# Mutating a nanobody against gamma-D-glutamyl-L-diamino acid endopeptidase 1

The target is gamma-D-glutamyl-L-diamino acid endopeptidase 1 from Pelotomaculum.

Target sequence: MLQTNPCPPGSSTYTVMAGDSLYLISEKLNVPFTLLYAANRGVDPSNLQIGQVLCIPPNPCTGNTYPLVIEEGFTLSQIGIWYGLTVEEIIAANPGVDPDNLQVGQILCLPVKKR

Starting nanobody, numbered sequentially along the chain: DVQLVESGGGLVQPGGSLRLSCAASGRDLSNGIVGWFRQAPGKEREFVVAIFGSMIMNDAVSLEGRFTISRDNAKNTVYLQINSLRPEDTAVYYCASRLRYGDEEYLREDDYDYWGQGTLVTVSS

Modelled complex:
């Protein structure tokens, strides 16, 4: 079996241009910032280099949801505070999620709430 | 009852540095997005940089690497370090706070619930 590619399957690539930021790239390419940020670990977002190649991951979330990539130490309770959701709402939006066993790299699709 | 108070502004020479502080009461700043905006004389308020959890969200103003955001959760305070100051950085700098609702909900003034009164940075020409 061949060595793994640093980009997830289904990703495209983007070469950083002058004046780019991760935010501008996410907007230009219509890729949620959290997915772009997580797919490009080790990139310094305040100091992108011209010619640097970024992974542009696919978005598995649909409708009025926003993807969040689980990192070490995340809990549903803290995510609820960040997004203004109850733990119950998060679970309802992600059938089969185990609230006691979130995995690093797991993607949750979170309902977008209006203010 | 949430209050945000900016401090650290002042008159500086070009090439100098300032660290702005945003201290909060009534809300734990780690529980949402904290952003910095600025408004130059005669201009609209513009986004500078924001922090959410471990993510730093930059845009055109912060792209040059002259602006560094950080947070001290023990003091419930967010900082903006501005280096290599230029006359065009002259502005009132505001911090703002909100719960996160989506990835585009941090760039616009209307996306933030609470605002400080601002701190003036003047860079002599």
């Amino acid at each position: 079996m061949l060595q793994t590619n640093p980009c997830p399957p289904g990703s495209s690539t983007y070469t950083v241009m002058a004046g780019d930021s991760l935010y501008l790239i996410s907007e230009k390419l219509n890729v949620p910032f959290t997915l772009l940020y997580a797919a490009n670990r080790g990139v310094d977002p305040s100091n992108l280099q011209i010619g640097q190649v970024l992974c542009i991951p696919p978005n598995p979330c649909t409708g009025n949801t926003y993807p969040l990539v689980i990192e070490e130490g995340f809990t549903l309770s803290q995510i609820g505070i960040w997004y203004g959701l109850t733990v119950e709402e998060i679970i309802a939006a992600n059938p089969g999620v185990d609230p006691d066993n979130l995995q690093v790299g797991q993607i949750l699709c979170l309902p977008v709430k209006k203010r | 009852d949430v209050q945000l108070v900016e401090s650290g502004g002042g008159l500086v020479q070009p090439g100098g540095s300032l660290r702005l502080s945003c201290a909060a009461s009534g809300r734990d700043l780690s529980n949402g997005i904290v952003g910095w905006f600025r408004q130059a004389p005669g201009k609209e308020r513009e986004f500078v940089v924001a922090i959410f959890g471990s993510m730093i969200m930059n845009d055109a103003v912060s792209l040059e690497g002259r602006f560094t955001i950080s947070r001290d959760n023990a003091k419930n305070t967010v900082y903006l370090q501005i280096n290599s100051l230029r006359p065009e950085d002259t502005a009132v700098y505001y911090c703002a706070s909100r719960l996160r609702y989506g990835d585009e909900e941090y760039l616009r003034e209307d996306d933030y619930d609470y605002w400080g009164q601002g701190t003036l940075v003047t860079v002599s020409s």

Every structure and binding effect described here is computed, and none is measured.

## N58→W

The binder's N58, in CDR2, only grazes target loop residues P45 and S46. Would you expect N58→W to destabilise the complex?

Yes, the complex is predicted to be less stable, and the starting design remains the current lead. The variant has no reliable pose, so we can only guess that tryptophan is too bulky here.

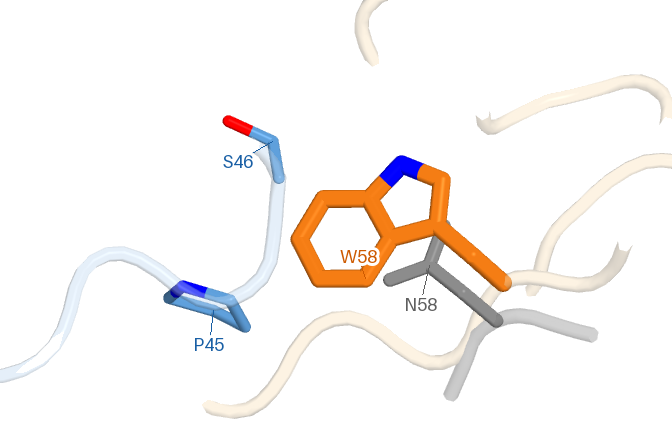
N58→W beside target P45 and S46, with the old side chain gray, the new one orange and target residues blue. In every panel, a dashed line is a polar contact in that particular model; the text follows the consensus of the predictions, so the two can differ.

## S30→Y + L99→V

The binder's S30, in CDR1, brushes target W82, while its L99, in CDR3, brushes I81 and W82. Is this variant predicted to bind more strongly?

No, it appears to bind more weakly. One side chain grows and the other shrinks, but without a dependable pose we cannot say which matters.

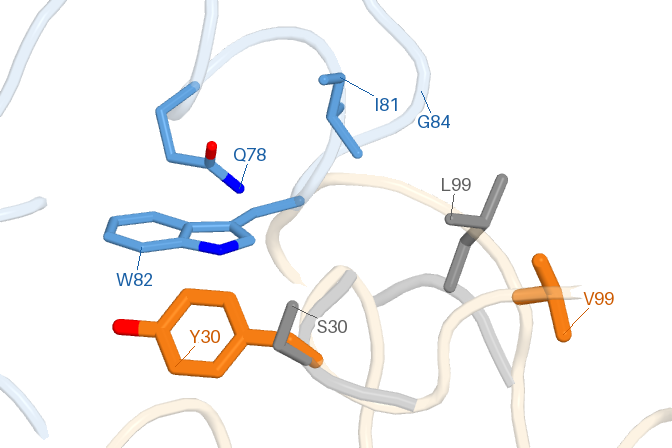
S30→Y + L99→V laid onto the earlier pose, near target Q78, I81, W82 and G84.

## N58→I

Return to the binder's N58 and its faint contact with target P45 and S46. Is N58→I worse at binding than the current lead?

Yes, it is predicted to be worse, again with an uncertain pose. Two different hydrophobic replacements have now lost, suggesting that this spot prefers a small polar side chain.

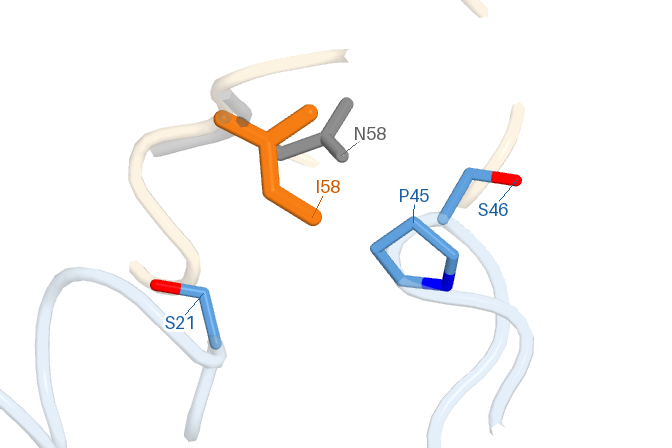
N58→I laid onto the earlier pose, near target S21, P45 and S46.

## D103→K + L107→P

In CDR3, the binder's D103 rests against target Y66 and its L107 against target Y23. Would you expect this pair of mutations to destabilise the complex?

No, the complex is predicted to be greatly stabilised, and this variant becomes the current lead. Both new residues keep the same partners, so the contacts alone do not explain the gain. Lysine may suit the nearby target E27 better than aspartate does, and proline may stiffen the loop, but this step cannot separate the two.

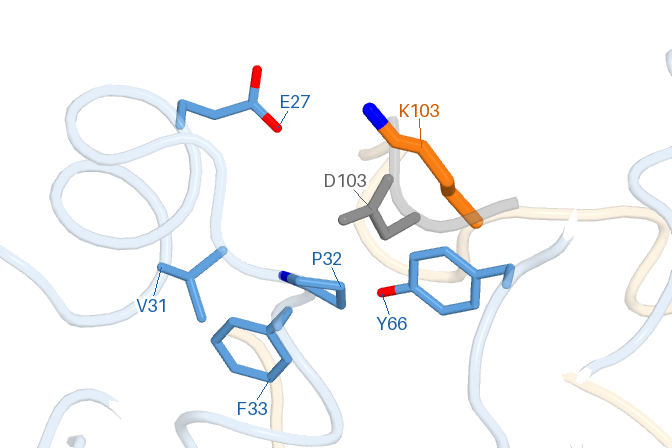
D103→K among target E27, V31, P32, F33 and Y66.

## G32→K + D111→G

The binder's G32, in CDR1, hardly reaches target W82, and its D111, in CDR3, lies against target R115. Is the variant predicted to bind more strongly?

No, it appears to bind far more weakly, and no convincing pose emerges. Adding a positive charge and removing a negative one could be unfavourable near the target's arginine, or lysine may simply not fit where glycine was.

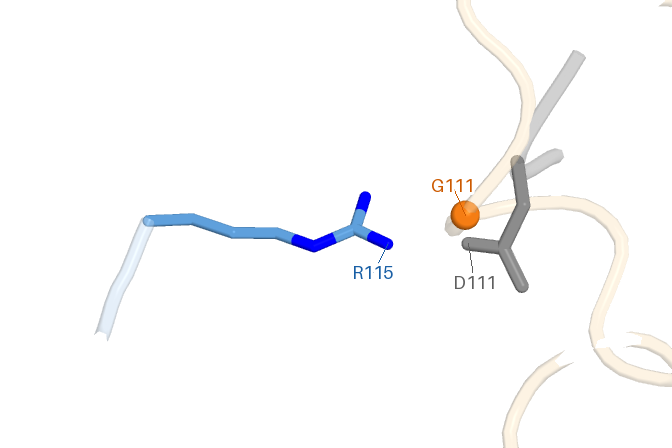
D111→G beside target R115.

## N58→W + K103→G

In the current lead, the binder's N58 sits against target S46 and its K103 against target Y66. Is this variant worse at binding?

Yes, far worse by prediction, with no trustworthy pose. Tryptophan at 58 already lost on its own, and stripping away the lysine side chain plausibly adds to the cost.

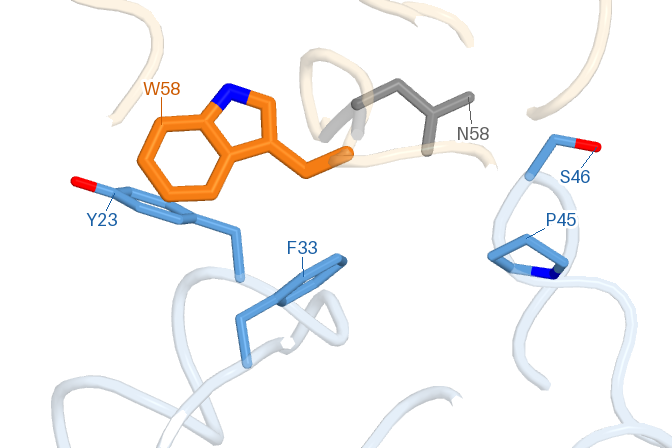
N58→W laid onto the earlier pose, near target Y23, F33, P45 and S46.

## G32→V

Now the binder's G32, at the fringe of target W82, changes alone. Would you expect G32→V to destabilise the complex?

Yes, the model favours the current lead. Valine finds no lasting partner. The binder's N31 gains contact with target W82, but its R100 loses that contact and its S54 loses a backbone hydrogen bond to target E71. With both valine and lysine in losing variants, glycine may be needed for the loop's shape.

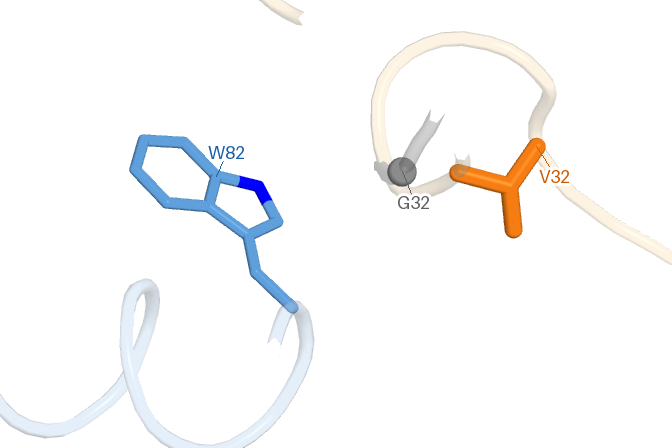
G32→V beside target W82.

## G53→I + D111→Y

The binder's G53, in CDR2, just reaches target E71, while its D111 leans on target R115. Is this variant predicted to bind more strongly?

Yes, it appears to, and it becomes the current lead. I53 nestles against target F74 and W82, and Y111 makes a backbone hydrogen bond to target R115. The binder's Y101 also meets target Y66, although the bond from binder S54 to target E71 is lost. Isoleucine plausibly covers an aromatic patch that glycine left bare, though either mutation could be responsible.

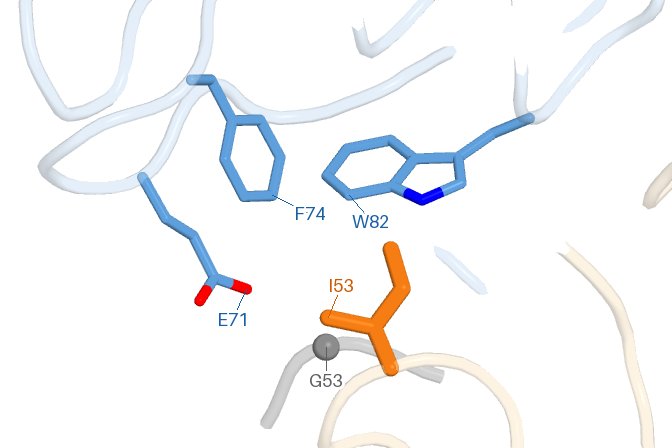
G53→I among target E71, F74 and W82.

## N31→H + Y111→D

The binder's N31, in CDR1, hydrogen-bonds to target Q78 and touches I81. Its Y111, which returns to aspartate here, has the backbone bond to target R115. Is the variant worse at binding than the current lead?

No, it is predicted to be better, and both mutations are carried forward. H31 lies against target W82 and Y83, with a backbone hydrogen bond to Y83, while D111 has no steady partner. The binder's Y101 gains a hydrogen bond to the backbone of target P67, though its F52 and I53 lose some aromatic contacts. Histidine's ring may suit its aromatic neighbours, and tyrosine at 111 seems dispensable.

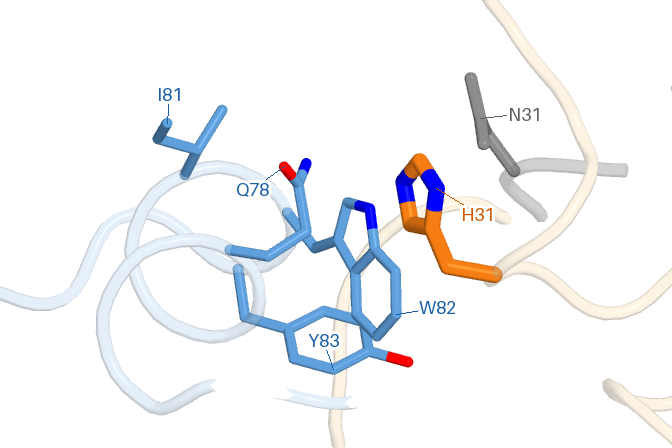
N31→H near target Q78, I81, W82 and Y83.

## Y101→I + D113→Q

The binder's Y101, in CDR3, touches target Y66, L68, Y83 and L110 and hydrogen-bonds to the backbone of P67 and L68. The binder's D113 forms a salt bridge with target R115. Would you expect these mutations to destabilise the complex?

Yes, it is predicted to be less stable. The pose shifts, I101 merely skims target K113, and Q113 holds nothing steadily. The binder's H31 also slips from target W82 and Y83 to I81. Losing either the tyrosine's network or the charge pair could account for this.

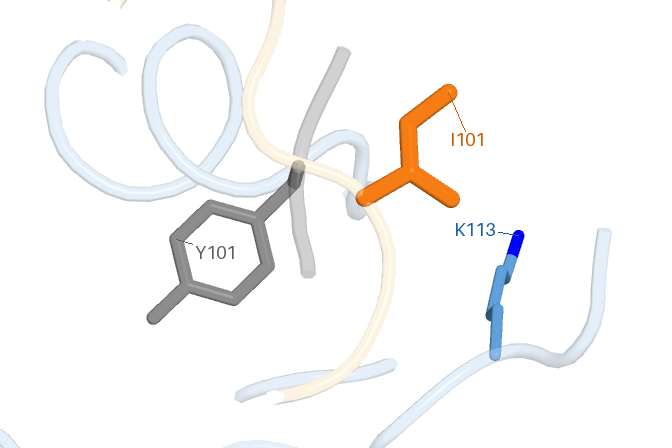
Y101→I near target K113, with the old binder laid onto the new pose.

## Y101→V

This step changes only the binder's Y101, with its hydrophobic contacts and its bonds to the backbone of target P67 and L68. Is Y101→V predicted to bind more strongly?

No, it appears to bind more weakly. Of the tyrosine's partners, valine keeps only target Y83. It is short and has no hydroxyl, so the loss probably reflects both reach and hydrogen bonding.

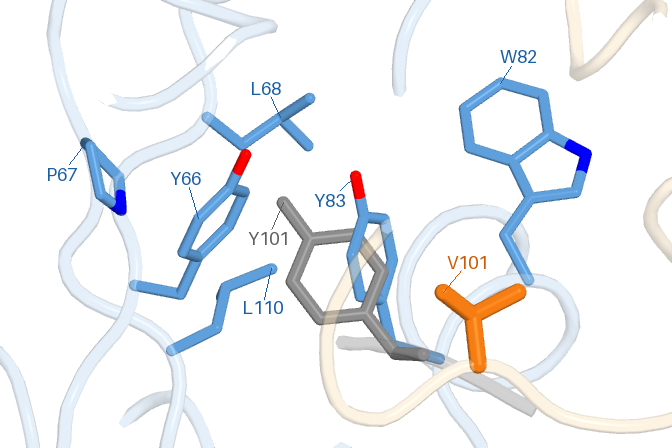
Y101→V among target Y66, P67, L68, W82, Y83 and L110.

## R100→F + Y101→S

The binder's R100 lies against target R115, positive charge beside positive charge, and its Y101 occupies the site around target L68. Is this variant worse at binding than the current lead?

Yes, it is predicted to be much worse. In a shifted pose, F100 reaches target Y66 and Y83, S101 only grazes target V112 and K113, and binder H31 leaves target W82 and Y83. Any relief of charge repulsion seems outweighed, and serine's hydroxyl is probably on too short a side chain to replace tyrosine's.

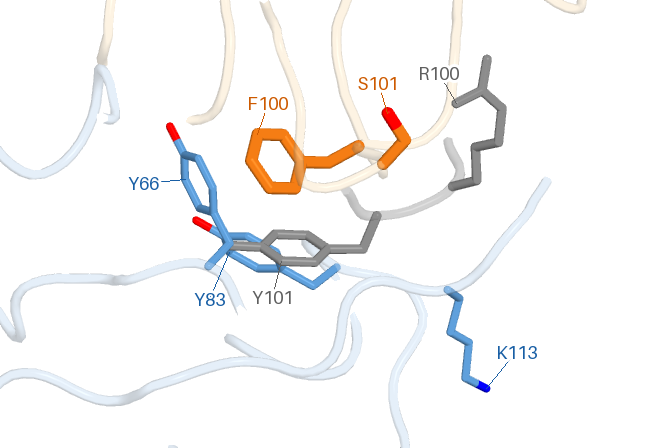
R100→F + Y101→S near target Y66, Y83 and K113, with the old binder laid onto the new pose.

## I56→V + P107→L

The binder's I56, in CDR2, makes a backbone hydrogen bond to target Y37, and its P107 rests on target Y23. Would you expect these mutations to destabilise the complex?

Yes, and by a large predicted margin. V56 loses the bond and only brushes target Y37 and P45. L107 still meets target Y23, but contact with target F33 passes from binder Y106 to E104. Proline may have been holding CDR3 in shape, though the lost bond is another candidate.

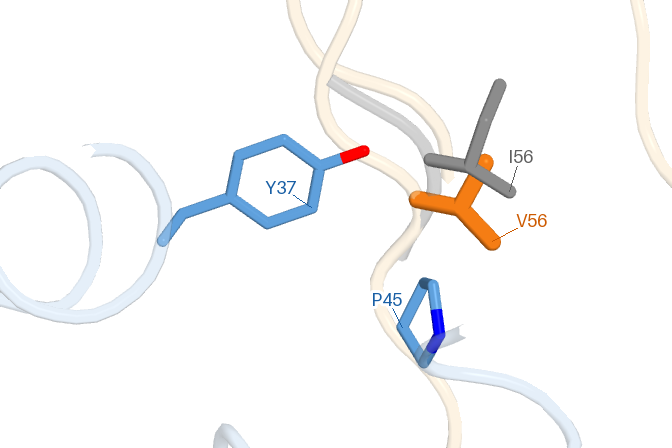
I56→V beside target Y37 and P45.

## Y101→L + G102→I

Next to the binder's well-connected Y101, its G102 makes only glancing contact with target Y66 and V112. Is this variant predicted to bind more strongly?

No, it appears weaker. Leucine keeps target Y83 and L110 but loses the hydrogen bonds, and I102 remains peripheral. The pose shifts, forming new bonds elsewhere but parting binder I53 from target F74. Hydrophobic bulk alone seems a poor substitute for tyrosine, although losing the flexible glycine may contribute.

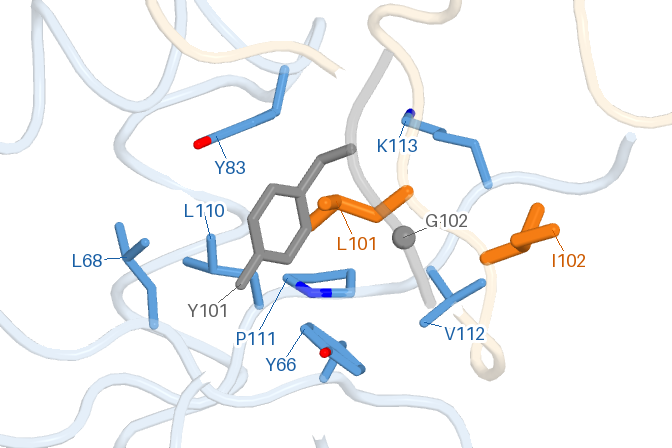
Y101→L + G102→I near target Y66, L68, Y83, L110, V112 and K113.

## L99→F

The binder's L99 sits at the margin of target W82 and Y83. Is L99→F worse at binding than the current lead?

No, it is predicted to be better, and it becomes the current lead. Phenylalanine touches the same residues just as lightly, so the contacts do not explain the gain. It might support CDR3 from within the binder.

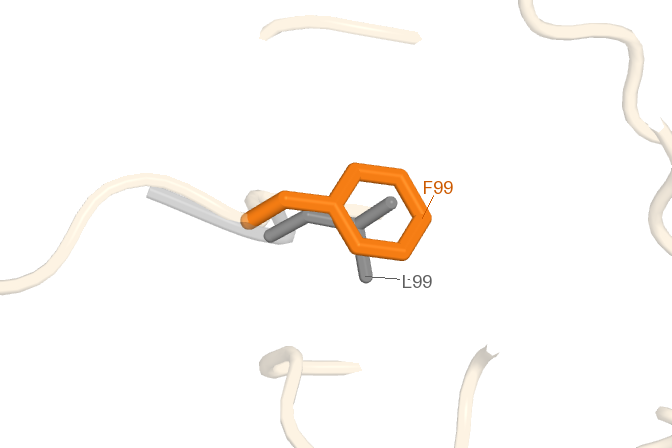
L99→F, with no target residue close enough to be drawn.

## F99→D + Y101→L

The binder's F99 skims target W82 and Y83, while its Y101 touches target Y66, P67, L68, Y83 and L110. Would you expect this pair to destabilise the complex?

Yes, the predicted loss is large. The pose moves, D99 has no stable partner, and L101 ends up against target R115. A salt bridge that the current lead makes between binder K103 and target E27 also disappears. A charge at 99 may compound the loss of the tyrosine.

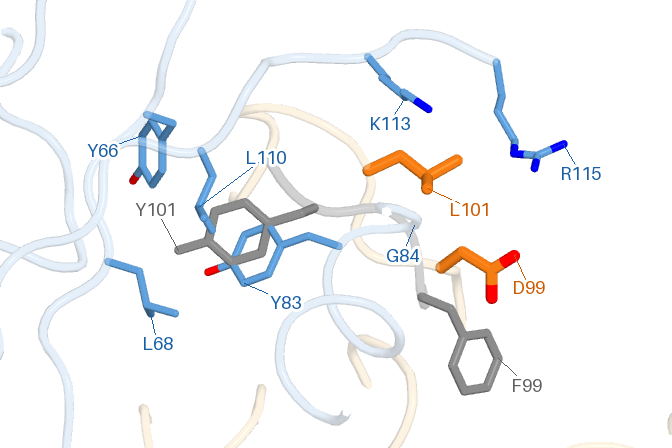
F99→D + Y101→L near target Y66, L68, Y83, L110 and R115.

## K103→D + Y106→F

The binder's K103 pairs with target E27 and touches Y66, and its Y106 lies against target Y23 and F33. Is this variant predicted to bind more strongly?

No, it appears to bind far more weakly. D103 and F106 keep the aromatic contacts, but the salt bridge is gone. Placing an acid near target E27 is the likelier cause, in keeping with the earlier gain when lysine arrived, though the missing hydroxyl at 106 is never tested alone.

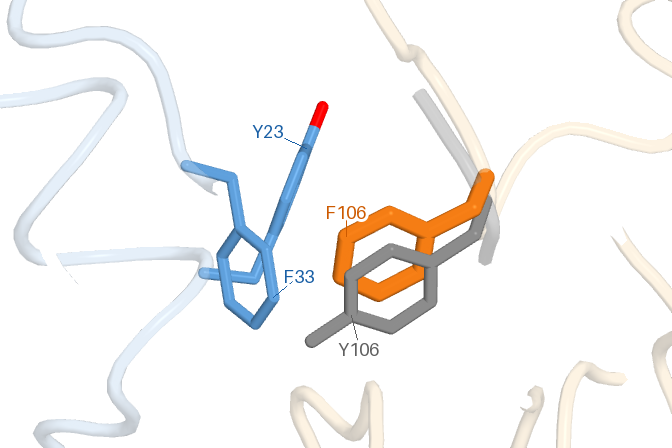
Y106→F beside target Y23 and F33.

## I53→L + D113→G

The binder's I53 now sits against target E71 and F74, and its D113 only lightly touches target R115. Is this variant worse at binding than the current lead?

Yes, far worse in the prediction. The pose shifts, with L53 against target F74 and W82 and G113 without a steady partner. Binder H31 leaves target W82, and binder Y101 loses its bond to target P67. Either the altered branching at 53 or the lost charge at 113 could unsettle the fit.

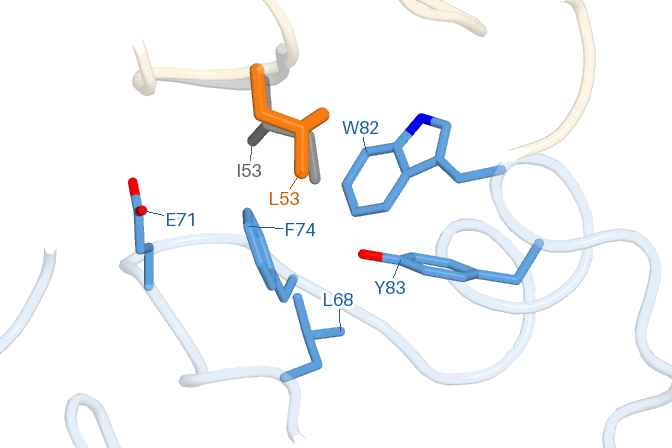
I53→L among target L68, E71, F74, W82 and Y83.

## R27→G + D113→N

The binder's R27, in CDR1, scarcely touches target W82, and its D113 is similarly loose against target R115. Would you expect these mutations to destabilise the complex?

Yes, it is predicted to be less stable. Neither new residue holds a contact, and as the pose shifts, binder H31 leaves target W82 and binder Y101 leaves target Y66. Every variant lacking D113 has shifted and lost, hinting that its charge helps orient the binder, though each carries a second mutation.

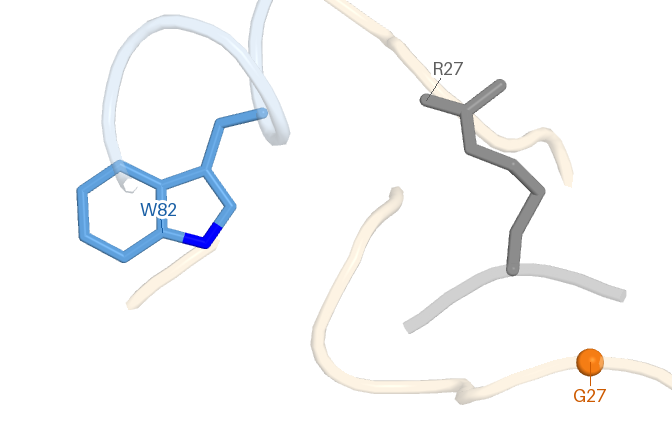
R27→G beside target W82.

## What this target wants from a binder

The best design carries N31→H + G53→I + L99→F + D103→K + L107→P. It is predicted to bind far better than the starting nanobody, with a confidently modelled interface.

Final sequence: DVQLVESGGGLVQPGGSLRLSCAASGRDLSHGIVGWFRQAPGKEREFVVAIFISMIMNDAVSLEGRFTISRDNAKNTVYLQINSLRPEDTAVYYCASRFRYGKEEYPREDDYDYWGQGTLVTVSS

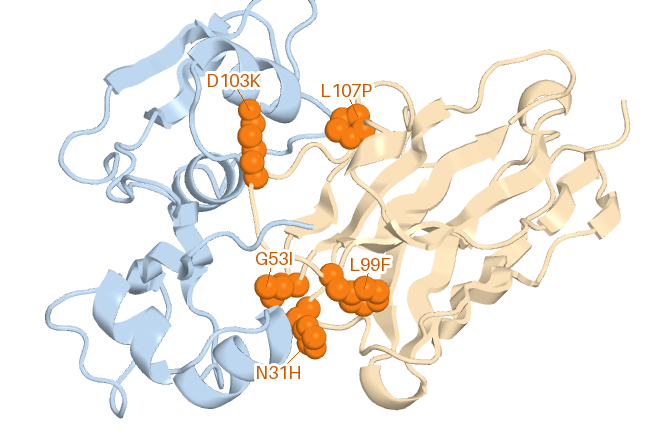
The final complex, with the target pale blue, the binder pale orange and the side chains that differ from the start as orange spheres.

Above all, the predictions favour tyrosine at binder position 101, where it fits among target Y66, L68, Y83 and L110 and hydrogen-bonds to the backbone of P67 and L68. Elsewhere in CDR3, they favour a positive residue at 103 facing target E27, Y106 against target Y23 and F33, proline at 107 against target Y23, and phenylalanine at 99 despite its slight contact.

In the other loops, they favour histidine at 31 beside target W82 and Y83, and isoleucine at 53 against target E71 and F74. The binder's M55 and M57, never mutated, cover the hydrophobic surface around target F33. Of the retained mutations only L99→F is tested alone, so the other preferences are inferred from pairs.

The predictions argue against aliphatic or small residues at binder position 101, large hydrophobic ones at 58 and replacing glycine at 32. More tentatively, they argue against an acid at 103 and against removing the negative charge at 113.